# Nanobody substitutions against a Sodaliphilus pleomorphus DUF4286 family protein

This site on the DUF4286 family protein from Sodaliphilus pleomorphus posed a problem of mixed chemistry. Its strands, neighbouring helices and loop set nonpolar side chains among polar and charged ones, so a binder had to cover the former without stranding the latter away from water. All structures and binding effects here were predictions from evaluating modelled interfaces, and none was measured.

Target sequence: MIVFNTTFHVGEAHCQEFLAWLREEYVPRATAHGVLIHPRLHRIMGHRGADADGGVSYALQLEVASLGQLQRWNLAVGKDLMARMASRFGSRVVAFSTMMEKLEL

Starting nanobody (VHH) sequence: QVQLQESGGGLVQPGGSLRLSCIASGRTSSIHEMGWFRQVPGKERTFVSGIDVFLGFTYYVNSVKGRFTISRDRAKNTVYLQMNSLKPEDTAVYYCAAVDAERIKAYWGQGTQVTVSS

Structure prediction before any mutation:
Amino acid sequence: MIVFNTTFHVGEAHCQEFLAWLREEYVPRATAHGVLIHPRLHRIMGHRGADADGGVSYALQLEVASLGQLQRWNLAVGKDLMARMASRFGSRVVAFSTMMEKLEL
Amino acid sequence: QVQLQESGGGLVQPGGSLRLSCIASGRTSSIHEMGWFRQVPGKERTFVSGIDVFLGFTYYVNSVKGRFTISRDRAKNTVYLQMNSLKPEDTAVYYCAAVDAERIKAYWGQGTQVTVSS
């Protein structure tokens, strides 16, 4: 199982608007087809650089069975979601993604 | 840390093409996203295009889809923006951006001017 983590860095003045959009549009659309599942959202504490004065970082994690399924999801859904985010928030939100293998304890 | 150097801007007629380049140097191993923003004087800097380092996912604002293509040369730590069918509304300063996953920080280049006029 792969964890697809997306970290968003959001200008402080826009956090409530961004979280509402994330909950109402991003997550429902990202998970609609059952390819990405188990959404988890966390606020990242302690990461405040000079370029991010007053900004807040959030991590959204989703699970997917394989990189091939993730690539197909991105073509069908993910590209459109990122384009919608960019159009609505511009440079007020920057994002990056990390893929992690889920290990058992 | 990370330094970004843009090149390839200039003056072009409507319908013309330009290719922007952005070379990343310094501590680049934790860069997970690179992309382009643009700014018209008096306006906020707006997103144009981005590329994910690991999966190669590409993103575009709707106004440039089908006209602009972002690509990456991993060996050269360089991102390109091929801009075709340029319109006067594409006139702006274009900034390269890189996102450092370890520090959760964006780095910006100094910008390159693109001017589209008849």
């Amino acid at each position: 199982m792969i964890v697809f983590n997306t970290t968003f860095h959001v200008g402080e003045a826009h956090c409530q608007e961004f979280l509402a959009w994330l909950r109402e549009e991003y997550v429902p659309r990202a998970t609609a087809h059952g390819v990405l599942i188990h959404p988890r959202l966390h606020r990242i504490m302690g990461h405040r650089g000079a370029d991010a004065d007053g900004g807040v970082s959030y991590a959204l994690q989703l699970e997917v069975a394989s990189l091939g399924q993730l690539q197909r999801w991105n073509l069908a859904v993910g590209k459109d979601l990122m384009a919608r985010m960019a159009s609505r928030f511009g440079s007020r939100v920057v994002a990056f993604s990390t893929m992690m293998e889920k290990l058992e304890l | 840390q990370v330094q970004l150097q843009e090149s390839g801007g200039g003056l072009v007629q409507p319908g013309g093409s330009l290719r922007l380049s952005c070379i990343a140097s310094g501590r680049t191993s934790s860069i997970h996203e690179m992309g382009w923003f643009r700014q018209v004087p008096g306006k906020e800097r707006t997103f144009v295009s981005g590329i994910d380092v690991f999966l190669g996912f590409t993103y575009y604002v709707n106004s440039v889809k089908g006209r602009f293509t972002i690509s990456r040369d991993r060996a050269k730590n360089t991102v390109y923006l091929q801009m075709n069918s340029l319109k006067p509304e594409d006139t702006a300063v274009y900034y390269c951006a890189a996102v450092d996953a370890e520090r959760i920080k964006a780095y910006w280049g100094q910008g390159t001017q693109v001017t589209v006029s008849s």

Residues are numbered sequentially along each chain, not by an antibody scheme. Each substitution was made in the nanobody and compared with the template, the best design up to that point.

Trial 1. V99L, in CDR3, ranked worse than the starting design, which remained the template. Valine had rested against V94 and F96 on a target strand, whereas the leucine variant could not be placed reliably. The longer side chain may have fitted poorly against that strand.

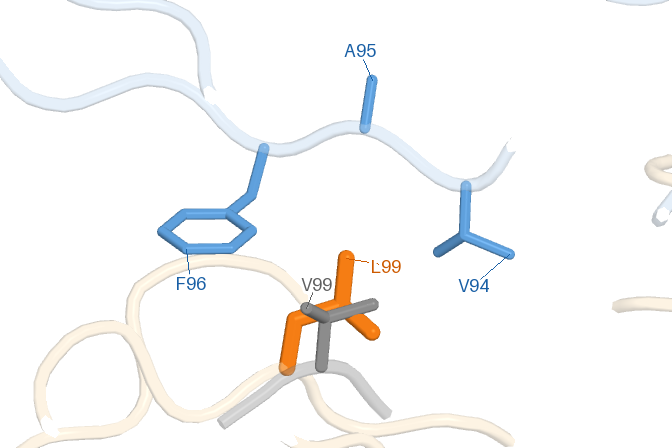
V99L beside target V94, A95 and F96, with the old side chain in gray, the new one in orange and target residues in blue. Only one of the repeated predictions is pictured each time, with dashes for its possible hydrogen bonds; some don't hold up in repeat predictions, and the text doesn't count them.

Trial 2. E33Q, in CDR1, ranked better and entered the template. Glutamate had lain against target F96, while glutamine only grazed target M82 and A95. The contacts did not explain the gain, although a neutral amide probably cost less than a carboxylate to shield from water among these nonpolar residues.

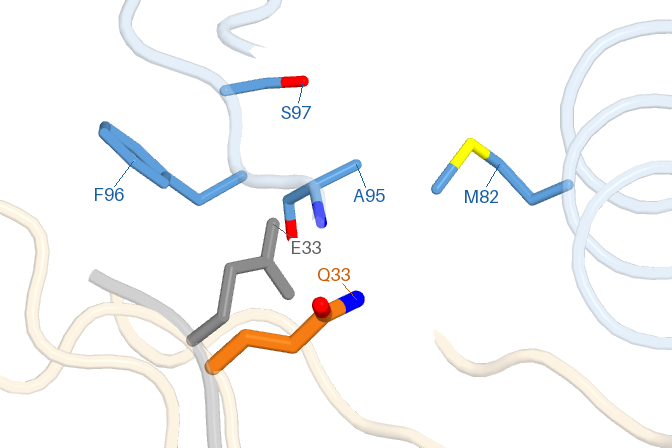
E33Q with target M82, A95, F96 and S97.

Trial 3. Y59Q, in CDR2, was expected to reduce affinity greatly and was dropped. Tyrosine had covered K79 and M82 on a target helix, and with glutamine the binding position became uncertain. A flat ring probably suited methionine and the hydrocarbon stem of lysine better than a flexible amide did.

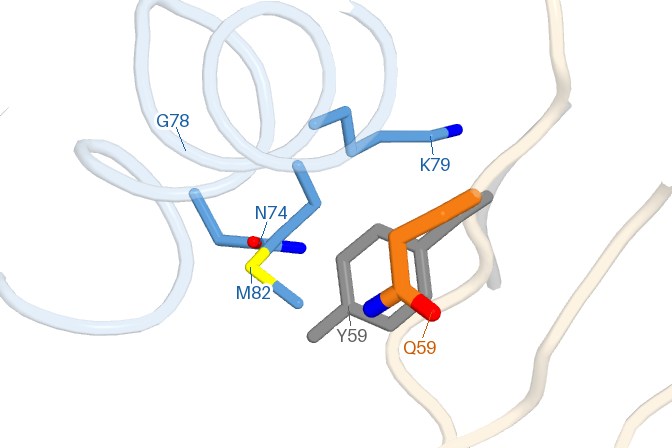
Y59Q with target N74, G78, K79 and M82.

Trial 4. I104R, in CDR3, ranked worse and was not kept. Isoleucine had nestled among T7, H9, S57 and F96 on the target's strands, but no dependable arrangement emerged for arginine. This uncharged patch plausibly favored a compact hydrophobic group over a long cation.

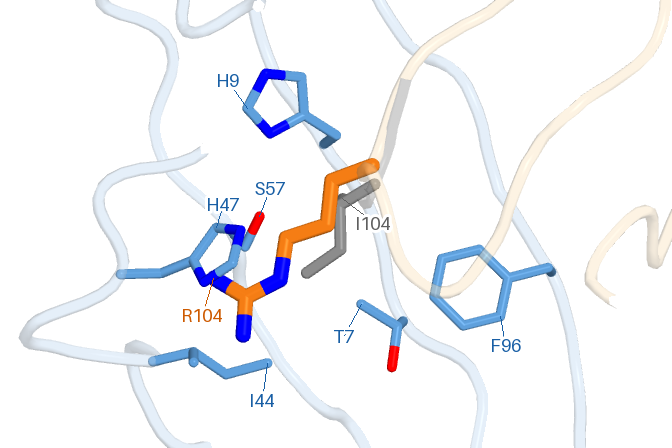
I104R with target T7, H9, I44, H47, S57 and F96.

Trial 5. F57I, in CDR2, ranked far worse, so the template kept phenylalanine. Its ring had leaned on L70, Q71 and N74 of a target helix, while the isoleucine complex was too uncertain to interpret. Since both residues are hydrophobic, ring size or shape seemed to matter.

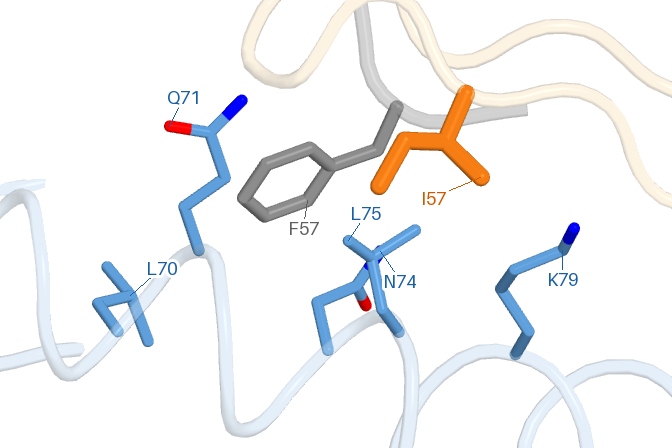
F57I with target L70, Q71, N74, L75 and K79.

Trial 6. K105H, in CDR3, was expected to reduce affinity and was set aside. Lysine had made only marginal contact with target D51, and the histidine variant had no well-defined placement. Losing a positive charge near that aspartate may have mattered, but so faint a contact was weak evidence.

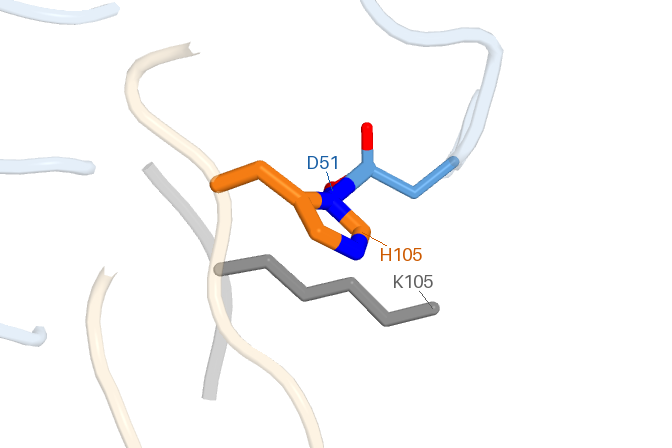
K105H with target D51.

Trial 7. R103K, in CDR3, ranked better and was carried forward alongside Q33. Arginine had brushed target A50, and lysine skimmed the target stretch from H47 to A50. Both side chains were positive and neither was firmly engaged, so the contacts offered no clear reason for the improvement.

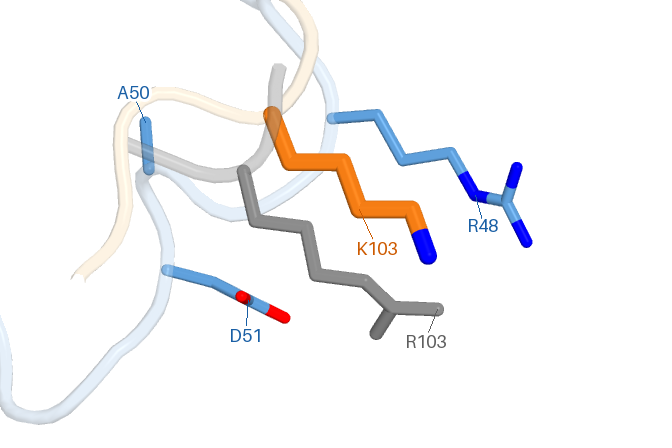
R103K with target R48, A50 and D51.

Trial 8. A101L, in CDR3, ranked far worse and was discarded. Alanine's methyl group had sat directly against target F96, whereas leucine left the complex without a trustworthy model. There was probably too little room beside the ring for the added bulk.

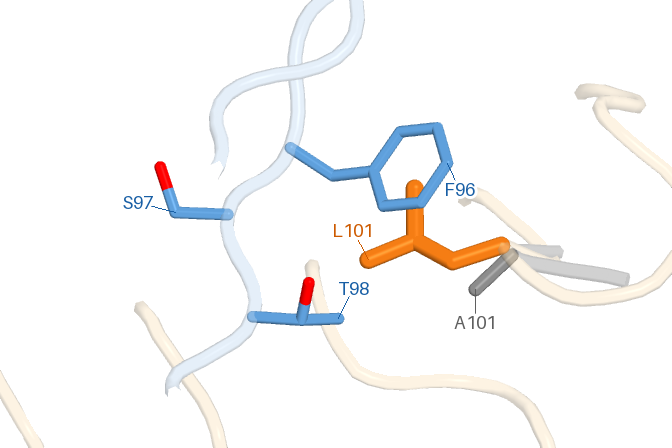
A101L, with the variant laid onto the earlier design's pose, beside target F96, S97 and T98.

Trial 9. F54M, in CDR2, was expected to enhance affinity and joined Q33 and K103 in the template. Phenylalanine had contacted target M99, yet methionine held no consistent contact with the target. Elsewhere, nanobody framework residue F47 gained contact with target A83. Removing the rigid ring may have let the nanobody settle differently, making the benefit indirect.

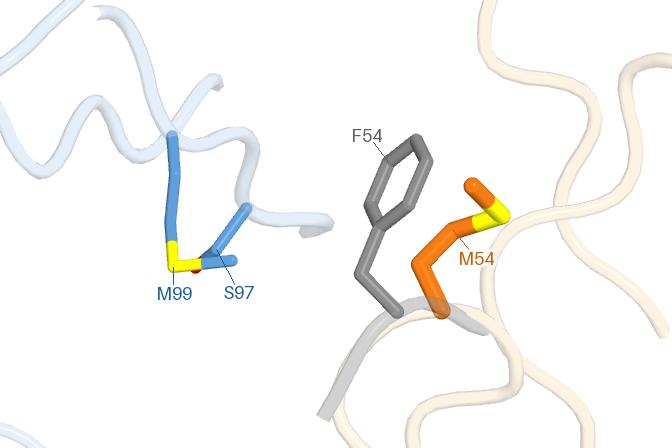
F54M with target S97 and M99.

Trial 10. H32V, in CDR1, ranked far worse, and histidine stayed. It had lightly touched target F96, S97 and T98, while valine sat more firmly against F96 alone. The contacts did not account for so large a loss. Histidine may have better suited the polar serine and threonine, or helped to shape CDR1.

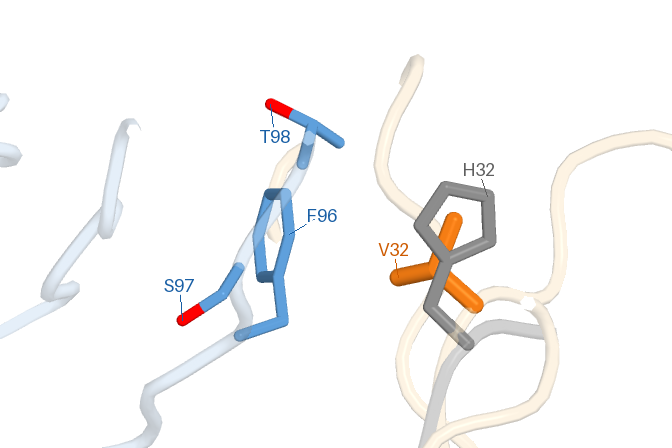
H32V with target F96, S97 and T98.

Trial 11. F57L, in CDR2, was expected to reduce affinity sharply and was rejected. Phenylalanine had again rested on target L70, Q71 and N74, and leucine, like isoleucine, yielded no reliable binding geometry. Moving the branch point did not help, which suggested that this helix surface called for a broad, flat side chain.

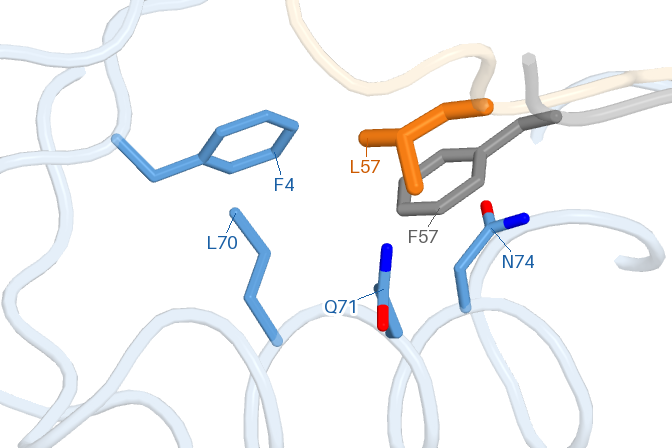
F57L with target F4, L70, Q71 and N74.

Trial 12. Y59V, in CDR2, ranked far worse and left the template unchanged. Tyrosine had spanned target K79, M82 and A83, but the valine variant's position was unresolved. With both a polar and a small nonpolar replacement faring badly, the ring's reach along the helix was the likeliest missing feature.

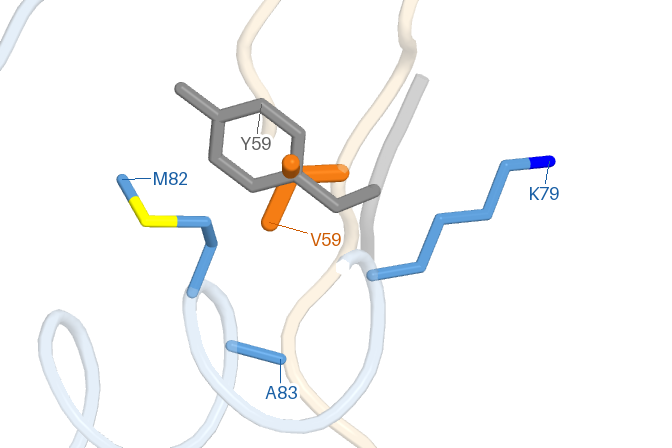
Y59V with target K79, M82 and A83.

Trial 13. F57W, in CDR2, ranked better and was added to Q33, M54 and K103 in the template. Tryptophan preserved phenylalanine's contacts with target L70, Q71 and N74, reached F4 on a target strand, and formed a hydrogen bond to Q71. Indole offers a wider aromatic face and an NH donor, which plausibly suited this mixture of hydrophobic and amide side chains.

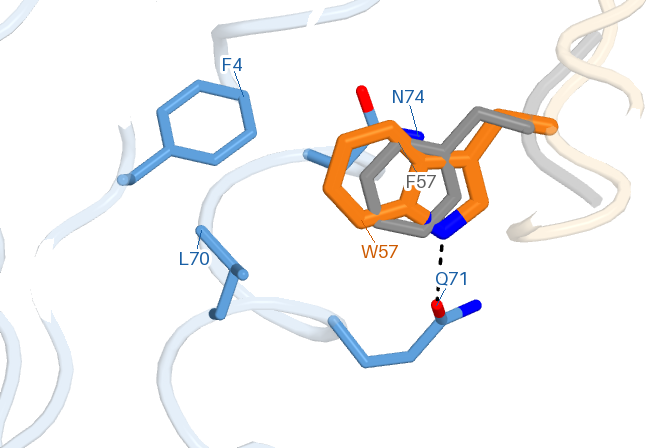
F57W with target F4, L70, Q71 and N74.

Trial 14. A101Y, in CDR3, ranked far worse and was not adopted. Tyrosine contacted target F96 as alanine had, but other contacts shifted. Nanobody F37 moved from target G90 to S91, nanobody I104 gained target I44, and nanobody F47 lost target A83. Together with A101L, this suggested that bulk here displaced the nanobody from its preferred seat.

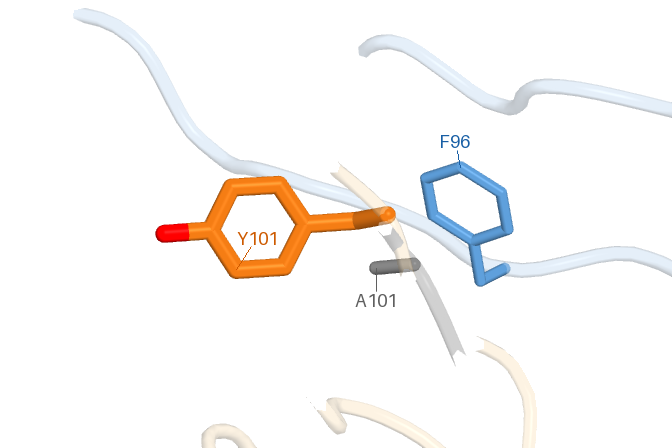
A101Y with target F96.

Trial 15. K103R, a reversion in CDR3, ranked about the same, and the template retained lysine. In this background lysine had no persistent target contact, and arginine only grazed target H47. The earlier advantage of lysine therefore appeared either uncertain or dependent on the rest of the sequence.

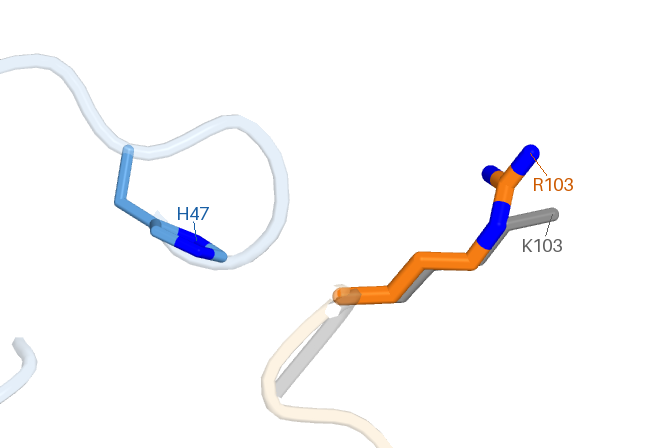
K103R with target H47.

Trial 16. D100L, in CDR3, was expected to reduce affinity substantially and was dropped. Both side chains had only glancing contact with target F96. Elsewhere, nanobody I104 gained a backbone hydrogen bond to target H9 and contact with target I44, while nanobody F37 shifted from target G90 to S91. Nanobody A101 lost target F96, and nanobody F47 lost target A83. Aspartate may thus have supported the shape of CDR3, a role the new contacts apparently could not make up for.

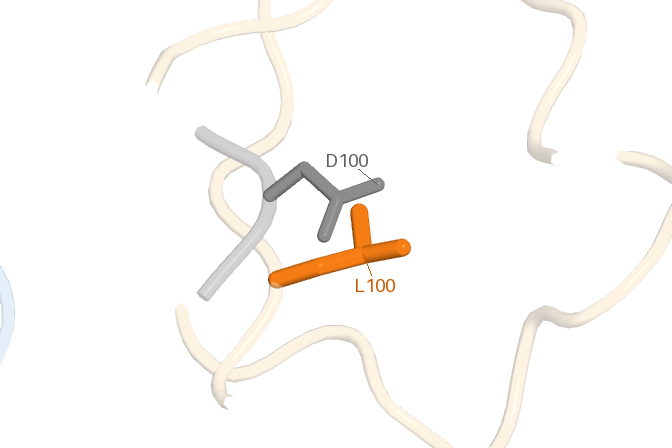
D100L, with no target residue close enough to be drawn.

Trial 17. W57N, in CDR2, ranked far worse, so tryptophan remained. Asparagine hydrogen-bonded to target N74 and contacted target K79, but gave up tryptophan's coverage of target F4, L70 and Q71 and its bond to Q71. Hydrogen bonding seemed a poor substitute for aromatic surface, consistent with the other replacements at this position.

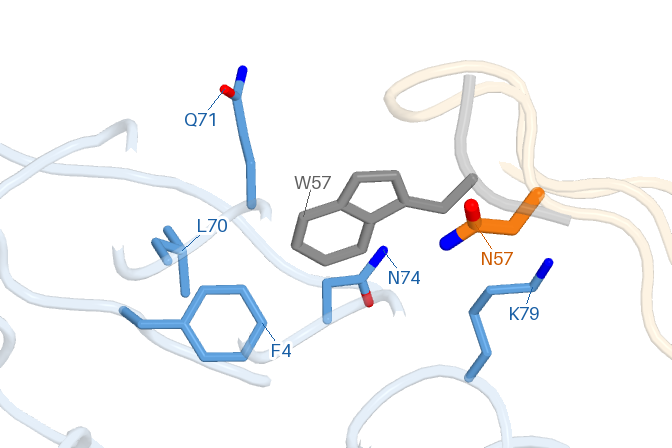
W57N with target F4, L70, Q71, N74 and K79.

Trial 18. L55I, in CDR2, ranked worse and was not retained. Both isomers lay against target M99, so the contacts did not explain the difference. Branching closer to the backbone may have altered the fit or strained the loop.

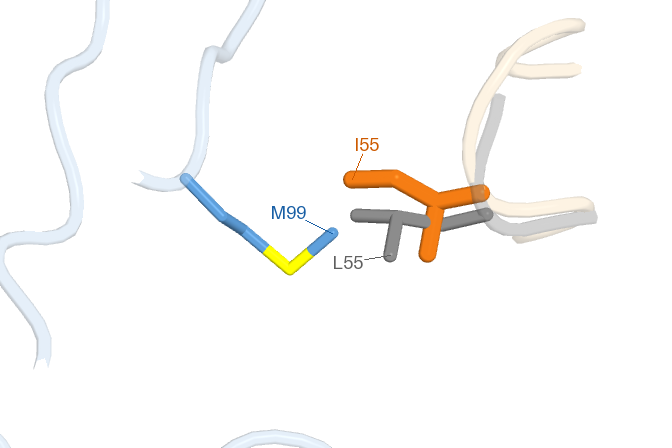
L55I with target M99.

The best design overall carried E33Q+F54M+F57W+R103K. It ranked far better than the starting design, and its interface was predicted with confidence.

Final nanobody sequence: QVQLQESGGGLVQPGGSLRLSCIASGRTSSIHQMGWFRQVPGKERTFVSGIDVMLGWTYYVNSVKGRFTISRDRAKNTVYLQMNSLKPEDTAVYYCAAVDAEKIKAYWGQGTQVTVSS

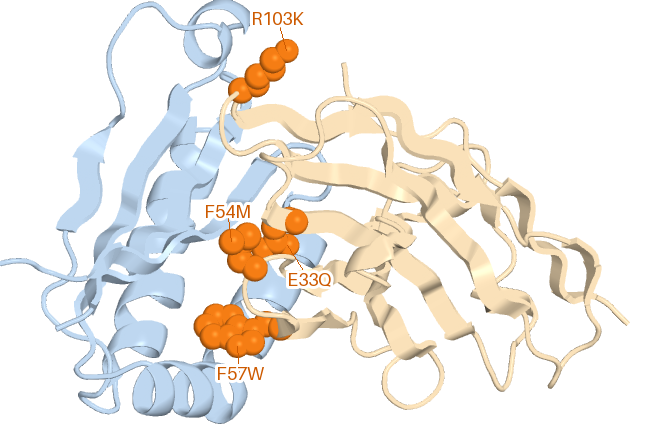
The whole final complex, with the target in pale blue, the nanobody in pale orange and side chains that differ from the start as orange spheres.

For this target, the predictions favored large aromatic side chains against the helices. Nanobody W57 covered target F4, L70, Q71 and N74 and hydrogen-bonded to Q71, while nanobody Y59 lay across target K79 and M82. On the strands, they favored a close fit around target F96, formed by nanobody H32, Q33, V99, A101 and I104. That meant neutral glutamine over glutamate at 33, small nonpolar residues at 99 and 101, and isoleucine at 104, which also reached target T7 and H9. Leucine was preferred at 55, against target M99.

The nanobody framework completed the modelled interface, with F37 at target G90, F47 at target A83 and A86, W108 at target S91, and E44 in a salt bridge with target R92, although none of these was varied. Among nanobody positions with little direct contact, the predictions favored methionine at 54, aspartate at 100 and lysine at 105, with no firm preference between lysine and arginine at 103. They disfavored nonaromatic residues at 57 and 59, added bulk at 99 and 101, arginine at 104, and aliphatic replacements for H32 and D100.